# Fitting a nanobody to the BppU N-terminal domain

How can a binder cover a greasy surface that has charges right beside it? The target is a BppU N-terminal domain-containing protein from an uncultured Caudovirales phage. Its strands present the nonpolar L37, V85, I87, V92 and V93 alongside the charged R41, D83, R95 and E98. Covering nonpolar groups is generally favorable, but stripping water from a charge is costly unless a partner replaces it.

Target sequence: MAIKSNITIDQGTDYEVTINVRDANTTAISLTGFTGLAQLRKYYTSSRKYDFGVTVSANTGEVTMSMSAANTANIAAGRYVYDCVLISNTNVVSRIVEGIVTINPRVSR

Starting nanobody: QVQLVESGGGLVQPGGSLRLSCAASGFTSDYLAMGWFRQDPGKEREFVAALIWRVDKPAYADSVKGRFTISRDNAKNTLYLQMNNPKPEDTAVYYCARDRGYDTVNLNSYDFYWGQGTQVTVSS

A model of the two together, with the target as the first chain:
Amino acid sequence: MAIKSNITIDQGTDYEVTINVRDANTTAISLTGFTGLAQLRKYYTSSRKYDFGVTVSANTGEVTMSMSAANTANIAAGRYVYDCVLISNTNVVSRIVEGIVTINPRVSR
Amino acid sequence: QVQLVESGGGLVQPGGSLRLSCAASGFTSDYLAMGWFRQDPGKEREFVAALIWRVDKPAYADSVKGRFTISRDNAKNTLYLQMNNPKPEDTAVYYCARDRGYDTVNLNSYDFYWGQGTQVTVSS
């Protein structure tokens, strides 16, 4: 089961979160050969998407999702759906986290 | 009552084009991947192409890269396979496949929901 986690991003700010990928014994899993992809969309059927940057640290089993302040500034405030997916070099696909992103409106410009 | 309904198969000449469609209905869970396999009589089903749903990332078998394109229409919950420049070797029954809603799927496995298939014949 993917971890369900709702997140909040303040418009016009940098955002970063790190996800630890563990086996059932809480041991870090090697992510060698994995690529990570993460997006948010207004609805899961929407064609418009906004990409997170995704960095995979294979030795530590860590996956970092990020978005720059410039990119968060360009997302209209509101509620969005997101997930993060890992893809191995042998075409094994795993959703590791999913949930709601809330983009809070900014006052300062 | 999950259902995958393929359409668009038929006879095509080499160098022509054909578009297969797969309409999905009755699913109550989301999916990671949906794709196409093909099968000659007496052989195992062969992977052709898949789309990793939320990130719109396609994967192709080497034999079809550059000729086939997988895509979807989100509003219609429909998956497509555009077959350009088909060859006689592409003659097969084409099956739509959808993962079973687990959070992990191996695209090289056969653990999918399957459609009934549509015949594609490429004349020599």

The structures here are computed, not measured, so every effect on binding is a prediction. Numbering runs sequentially along each chain, with no antibody scheme. Each candidate mutates the running best, initially the starting nanobody, and is compared with it.

## The CDR3 strand and its CDR1 and CDR2 neighbors

At the outset, CDR3 residues D103, V105 and L107 form backbone hydrogen bonds with target R95, V93 and N91, like an added strand. What does N108E do at the end of this stretch?

Result: It is predicted to improve binding and becomes the running best. N108 bonds to the backbone of target T90, whereas the longer glutamate lies against target N91 and hydrogen-bonds to it, perhaps a better use of this polar edge. Binder V55 also gains contacts with target Q39 and V85.

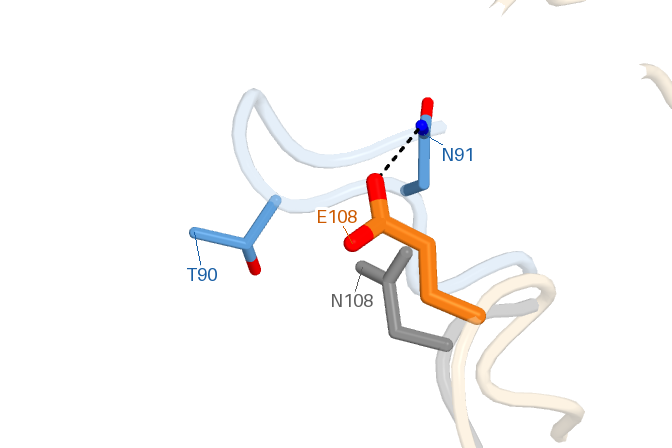
N108E near target T90 and N91, with the old side chain gray, the new one orange and target residues blue. In every panel, a dashed line is a polar contact in that particular model; the discussion ignores those that don't recur across predictions.

What happens when V55I in CDR2 and L107Y in CDR3 enlarge two side chains?

Result: The candidate is predicted to bind far worse, and no reliable pose emerges. V55 normally rests on target L37, Q39 and V85, and L107 on target N91 and V93. Crowding is plausible, but either mutation could be responsible.

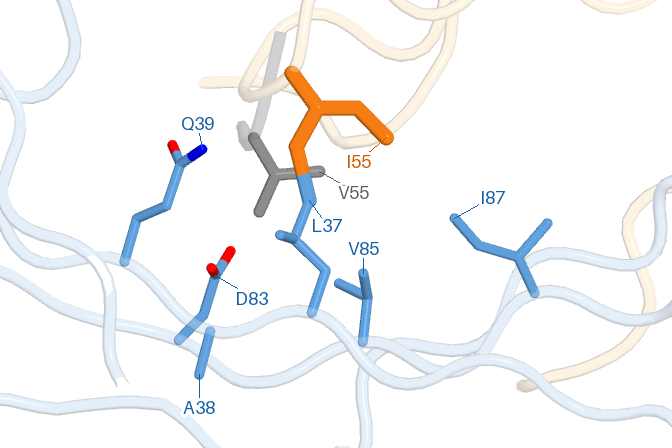
V55I among target L37, Q39, V85 and I87.

How does W53L, a smaller side chain in CDR2, fare?

Result: It is predicted to impair binding severely, leaving the docking uncertain. W53 has no consistent target contact in the running best, so the contacts do not explain this.

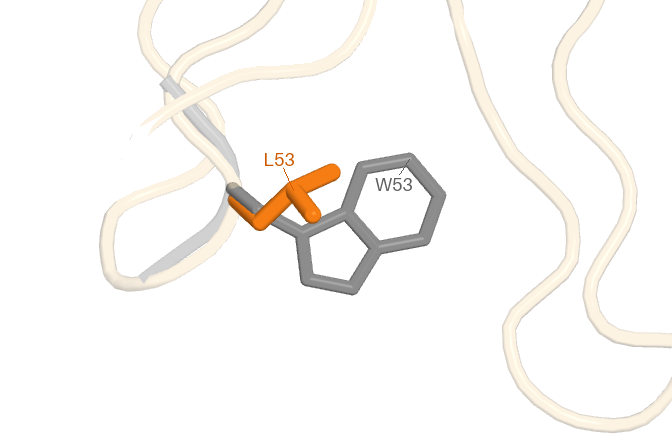
W53L laid onto the earlier pose, with no target residue close enough to draw.

And if L32G in CDR1 and D56G in CDR2 remove two side chains altogether?

Result: This pair is predicted to bind far worse, without a dependable placement. L32 covers target V93 and R95, while D56 only grazes target R41. Lost nonpolar contact or floppier loops could each contribute.

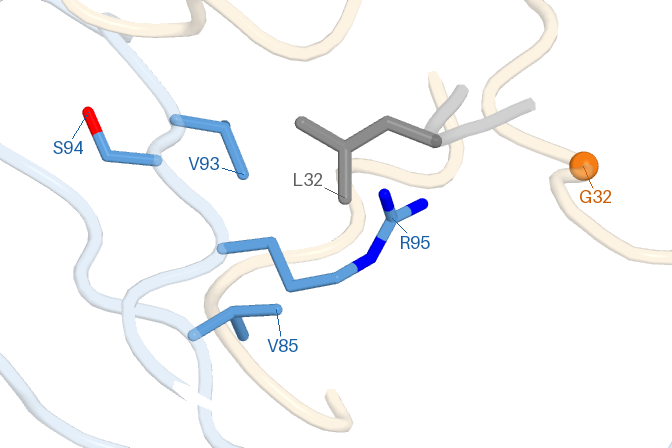
L32G laid onto the earlier pose, near target V85, V93, S94 and R95.

## The charged cluster and the strand beside it

What follows when R54S and K57H replace two basic residues in CDR2?

Result: Together they are predicted to improve binding, and both are kept. R54 forms salt bridges with target D83 and E98 but sits near the positive target R95. Serine hydrogen-bonds to D83 and may relieve that repulsion. H57 keeps lysine's contact with target L37 and adds I87, while binder V55 now reaches target A38.

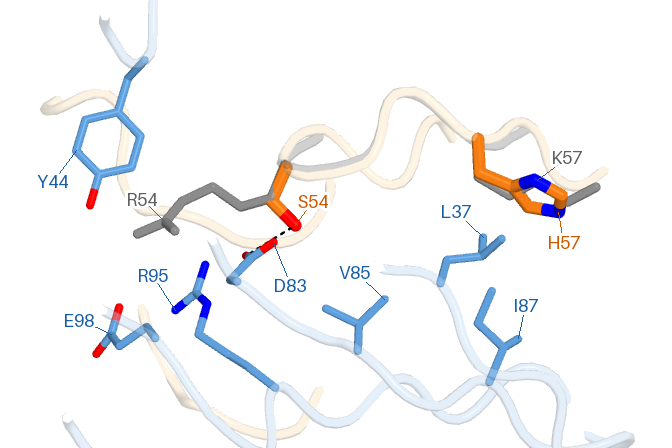
R54S and K57H with target L37, Y44, D83, I87, R95 and E98.

What about an aromatic ring in CDR3, through D103F?

Result: The candidate is predicted to bind far worse, and its position cannot be trusted. D103 makes a salt bridge with target R95 and a hydrogen bond to the backbone of target A2. A phenyl ring can supply neither, which probably outweighs removing a negative charge near target E98.

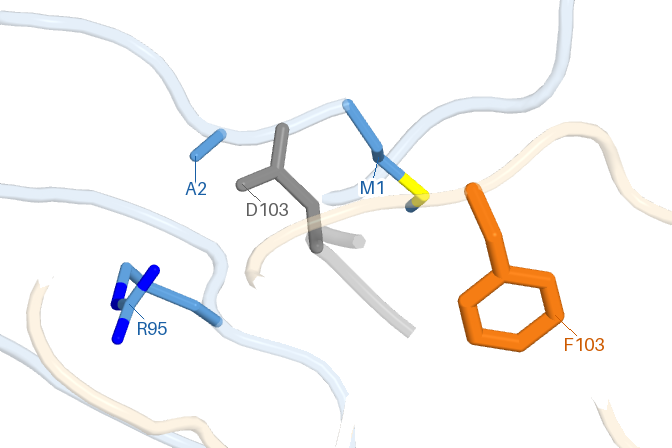
D103F laid onto the earlier pose, beside target M1, A2 and R95.

How does W53L behave alongside the CDR3 mutations Y102G and T104E?

Result: The trio is predicted to bind better and becomes the running best. E104 keeps threonine's hydrogen bond to target S94 and adds contact with V92. L53 and G102 just brush target R41 and R95, respectively, where their predecessors had no steady contact. Binder D103 settles against R95, while binder L32 loses target V93. No single mutation can take the credit, but the earlier W53L outcome evidently depends on context.

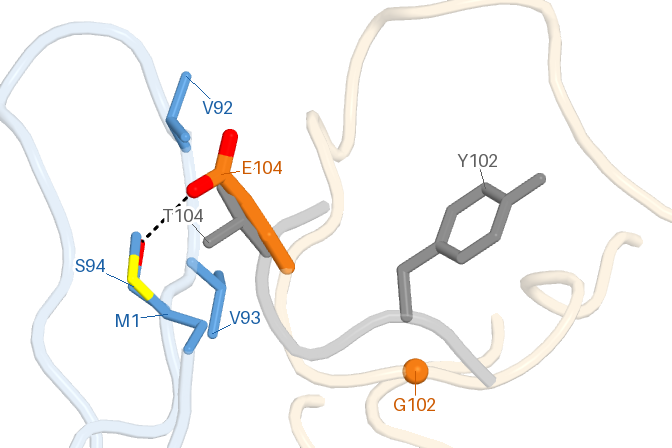
T104E and Y102G with target M1, V92, V93 and S94.

## CDR3 around target V93, and the rest of the loop

What does L107N, polar but similar in size, do?

Result: It is predicted to impair binding greatly, and the model finds no convincing pose. Leucine lies over target N91 and V93. An amide is probably a poor cover for that valine, even though the backbone could in principle still pair.

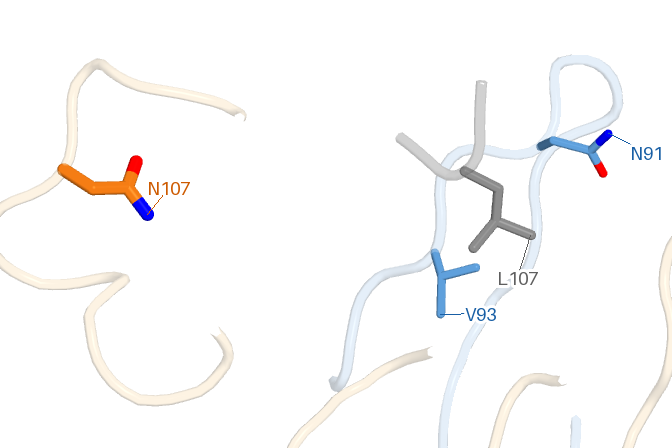
L107N laid onto the earlier pose, next to target N91 and V93.

Suppose I52L in CDR2 is combined with L107H?

Result: The combination is predicted to bind far worse, with no trustworthy arrangement. I52 touches target I87 and V93, so both mutations alter the cover over V93. Shifted branching or a polar ring might spoil the fit; this candidate cannot say which.

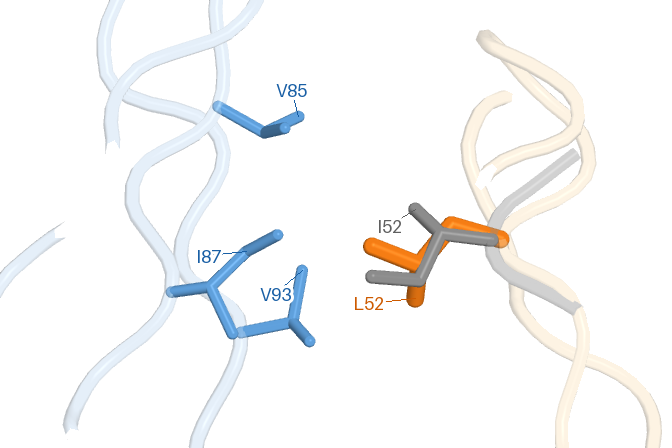
I52L laid onto the earlier pose, facing target V85, I87 and V93.

What comes of Y110G and F112Y, farther along CDR3?

Result: They are predicted to improve binding and are carried forward. Neither position touches the target consistently, before or after, so the effect is presumably indirect. Binder S29 gains a backbone hydrogen bond to target R95 and binder S54 meets target Y44, while framework N74 loses its bond to target S46.

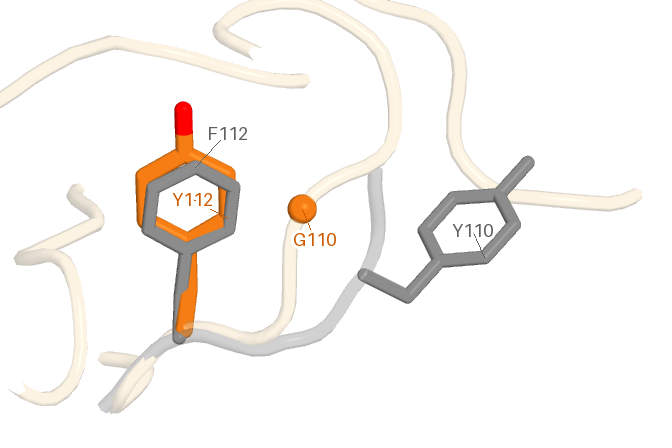
Y110G and F112Y, with the old binder laid onto the new pose and no target residue close enough to draw.

How does L107F, larger but still nonpolar, compare?

Result: It is predicted to bind worse. Phenylalanine keeps the backbone bond to target N91 and the contacts with N91 and V93, and binder N106 even gains a bond to target T90. The contacts do not explain the decline, though leucine's shape may simply fit more closely.

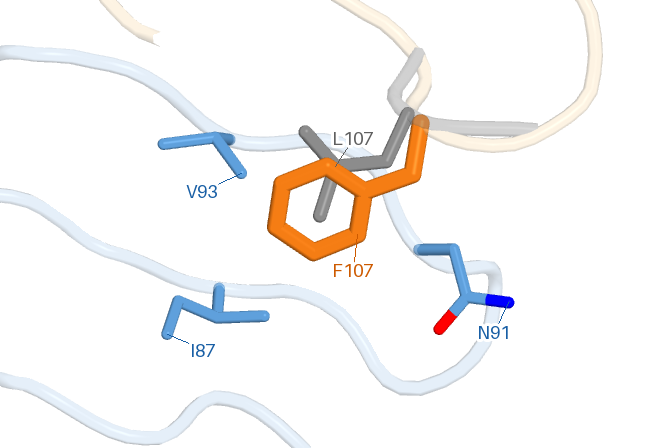
L107F beside target I87, N91 and V93.

What if D103L and V105M both put nonpolar side chains along the paired strand?

Result: The pair is predicted to impair binding. Backbone bonds to target R95 and V93 survive, as does contact with target M1 and A2. Leucine, however, gives up the R95 salt bridge and the A2 hydrogen bond. That is a likely cost, although methionine's share is unknown.

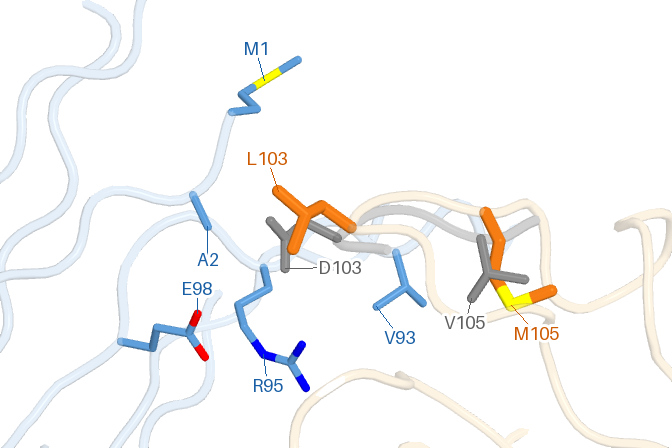
D103L and V105M with target M1, A2, V93, R95 and E98.

## Around target D83, R95 and Q39

What happens with S54R and E108N, which restore two starting residues?

Result: The candidate is predicted to bind worse. Arginine regains salt bridges to target D83 and E98 and bonds to Y44, but again approaches R95, which loses its bond from binder S29. N108 still hydrogen-bonds to target N91 without lying against it. Either change may matter.

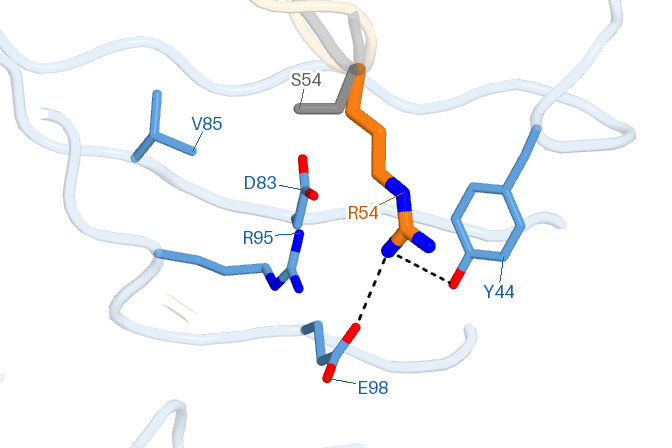
S54R among target Y44, D83, R95 and E98.

And the opposite charge, S54D, together with A59L in CDR2?

Result: These mutations are predicted to impair binding. D54 pairs with target R95 but sits near the negative target D83, mirroring arginine's conflict. L59 reaches target I87, where alanine only skimmed N91. Binder D30 gains a salt bridge to R95, while binder S29 loses target Y44 and R95. Repulsion is a plausible cause, though not an isolated one.

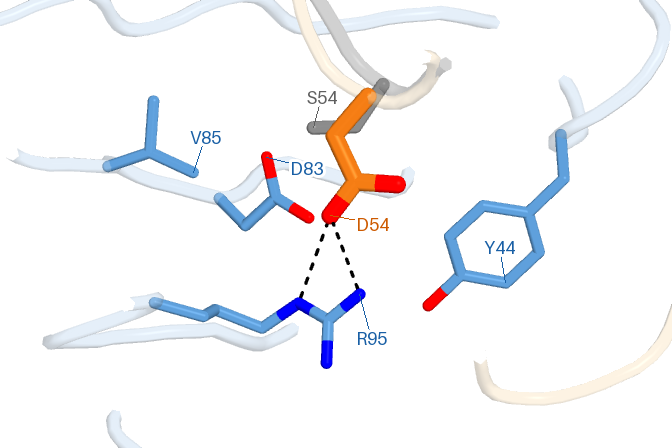
S54D with target Y44, D83, V85 and R95.

How do D103Y and N106G work together in CDR3?

Result: They are predicted to bind far worse, and the pose shifts. Tyrosine retains the backbone bond to target R95 but loses the salt bridge and the bond to target A2. Glycine gives up most of asparagine's contact with target V92. Binder S29 and S54 also leave target Y44, suggesting that the disturbance spreads.

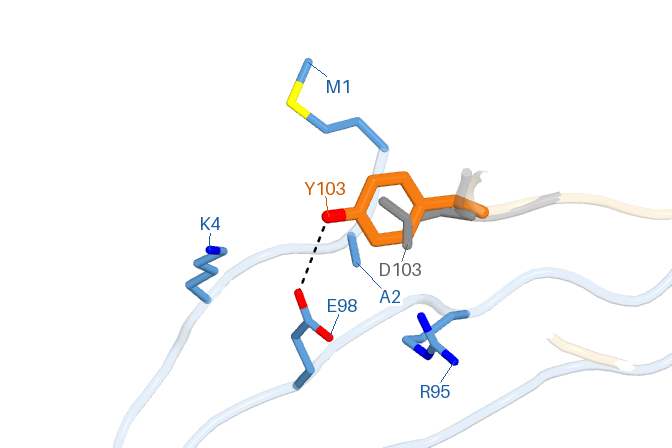
D103Y near target M1, A2, K4, R95 and E98.

What is the effect of F27S in CDR1 with V55L?

Result: The candidate is predicted to bind worse. L55 touches the same target residues as valine, L37, A38, Q39 and V85, but loses the backbone bond to Q39. Serine drops F27's faint contact with target Y44 and T45, and binder S29 loses its contacts too. Either mutation may displace a loop.

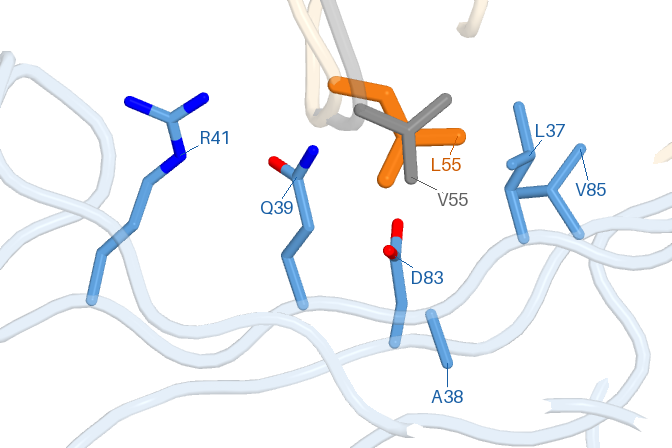
V55L against target L37, A38, Q39 and V85.

What about the adjacent mutations L53F and S54K?

Result: They are predicted to impair binding sharply. L53 by now rests on target Y44, which phenylalanine scarcely reaches. K54 forms a salt bridge with target D83 and a backbone bond to R41, yet binder S29 and D103 each lose a contact with target R95. The added bulk or charge may unsettle that region.

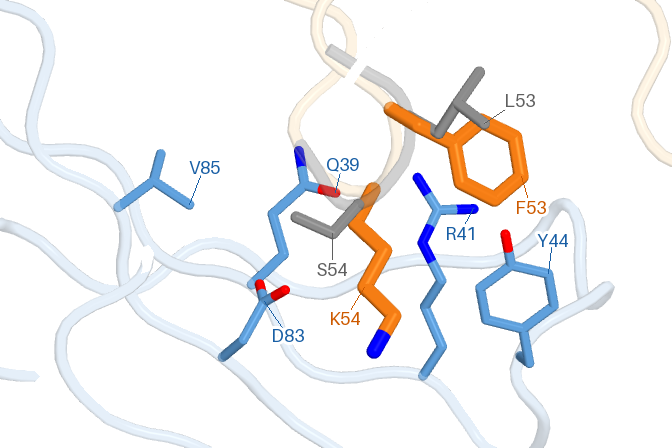
S54K and L53F with target Q39, R41, Y44 and D83.

What does S54R do by itself?

Result: It is predicted to bind worse. Arginine turns serine's hydrogen bond with target D83 into a salt bridge, but brings positive charge near target R95, and the same S29 and D103 contacts go. This isolates the preference for serine over arginine. Given lysine and aspartate too, a small neutral residue seems best suited between opposite charges.

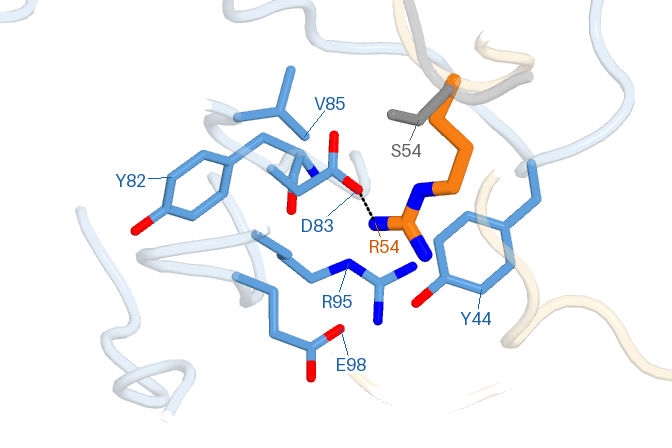
S54R with target Y44, Y82, D83, R95 and E98.

And how does V55S, small and polar, fare next door?

Result: It is predicted to impair binding. Serine keeps target L37 and the backbone bond to Q39, but no longer covers A38, Q39 or V85, and binder S54 loses target Y44. Valine probably fills this largely nonpolar spot more fully.

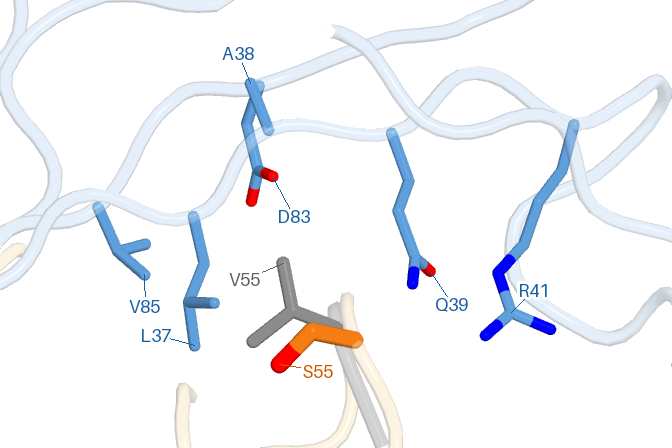
V55S beside target L37, A38, Q39 and V85.

## What this target asks of a binder

The overall best carries W53L, R54S, K57H, Y102G, T104E, N108E, Y110G and F112Y. It is predicted to bind far better than the starting nanobody, and its interface is modelled with confidence.

Final nanobody: QVQLVESGGGLVQPGGSLRLSCAASGFTSDYLAMGWFRQDPGKEREFVAALILSVDHPAYADSVKGRFTISRDNAKNTLYLQMNNPKPEDTAVYYCARDRGGDEVNLESGDYYWGQGTQVTVSS

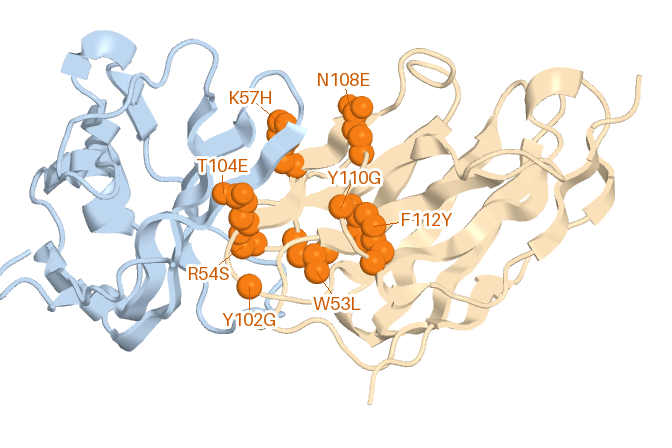
The whole final complex, with the target pale blue, the binder pale orange and side chains that differ from the start as orange spheres.

The predictions favor a CDR3 that pairs its backbone with target N91, V93 and R95. Along it, they favor aspartate at binder position 103 to meet R95 and A2, and leucine at 107 over V93. Glutamate suits 108, beside N91, and the one at 104 bonds to S94, though it is never tested alone.

In CDR2, they favor a small neutral hydrogen-bonding residue at 54, facing target D83, and valine at 55, against L37, Q39 and V85. Binder L32, I52 and H57 complete the cover over the nonpolar strands, with the evidence for each coming only from paired mutations.

The predictions argue against nonpolar or aromatic replacements at 103, polar or aromatic ones at 107, a charge at 54, and resizing 55. On this surface, a new salt bridge has to be weighed against the like charge next to it.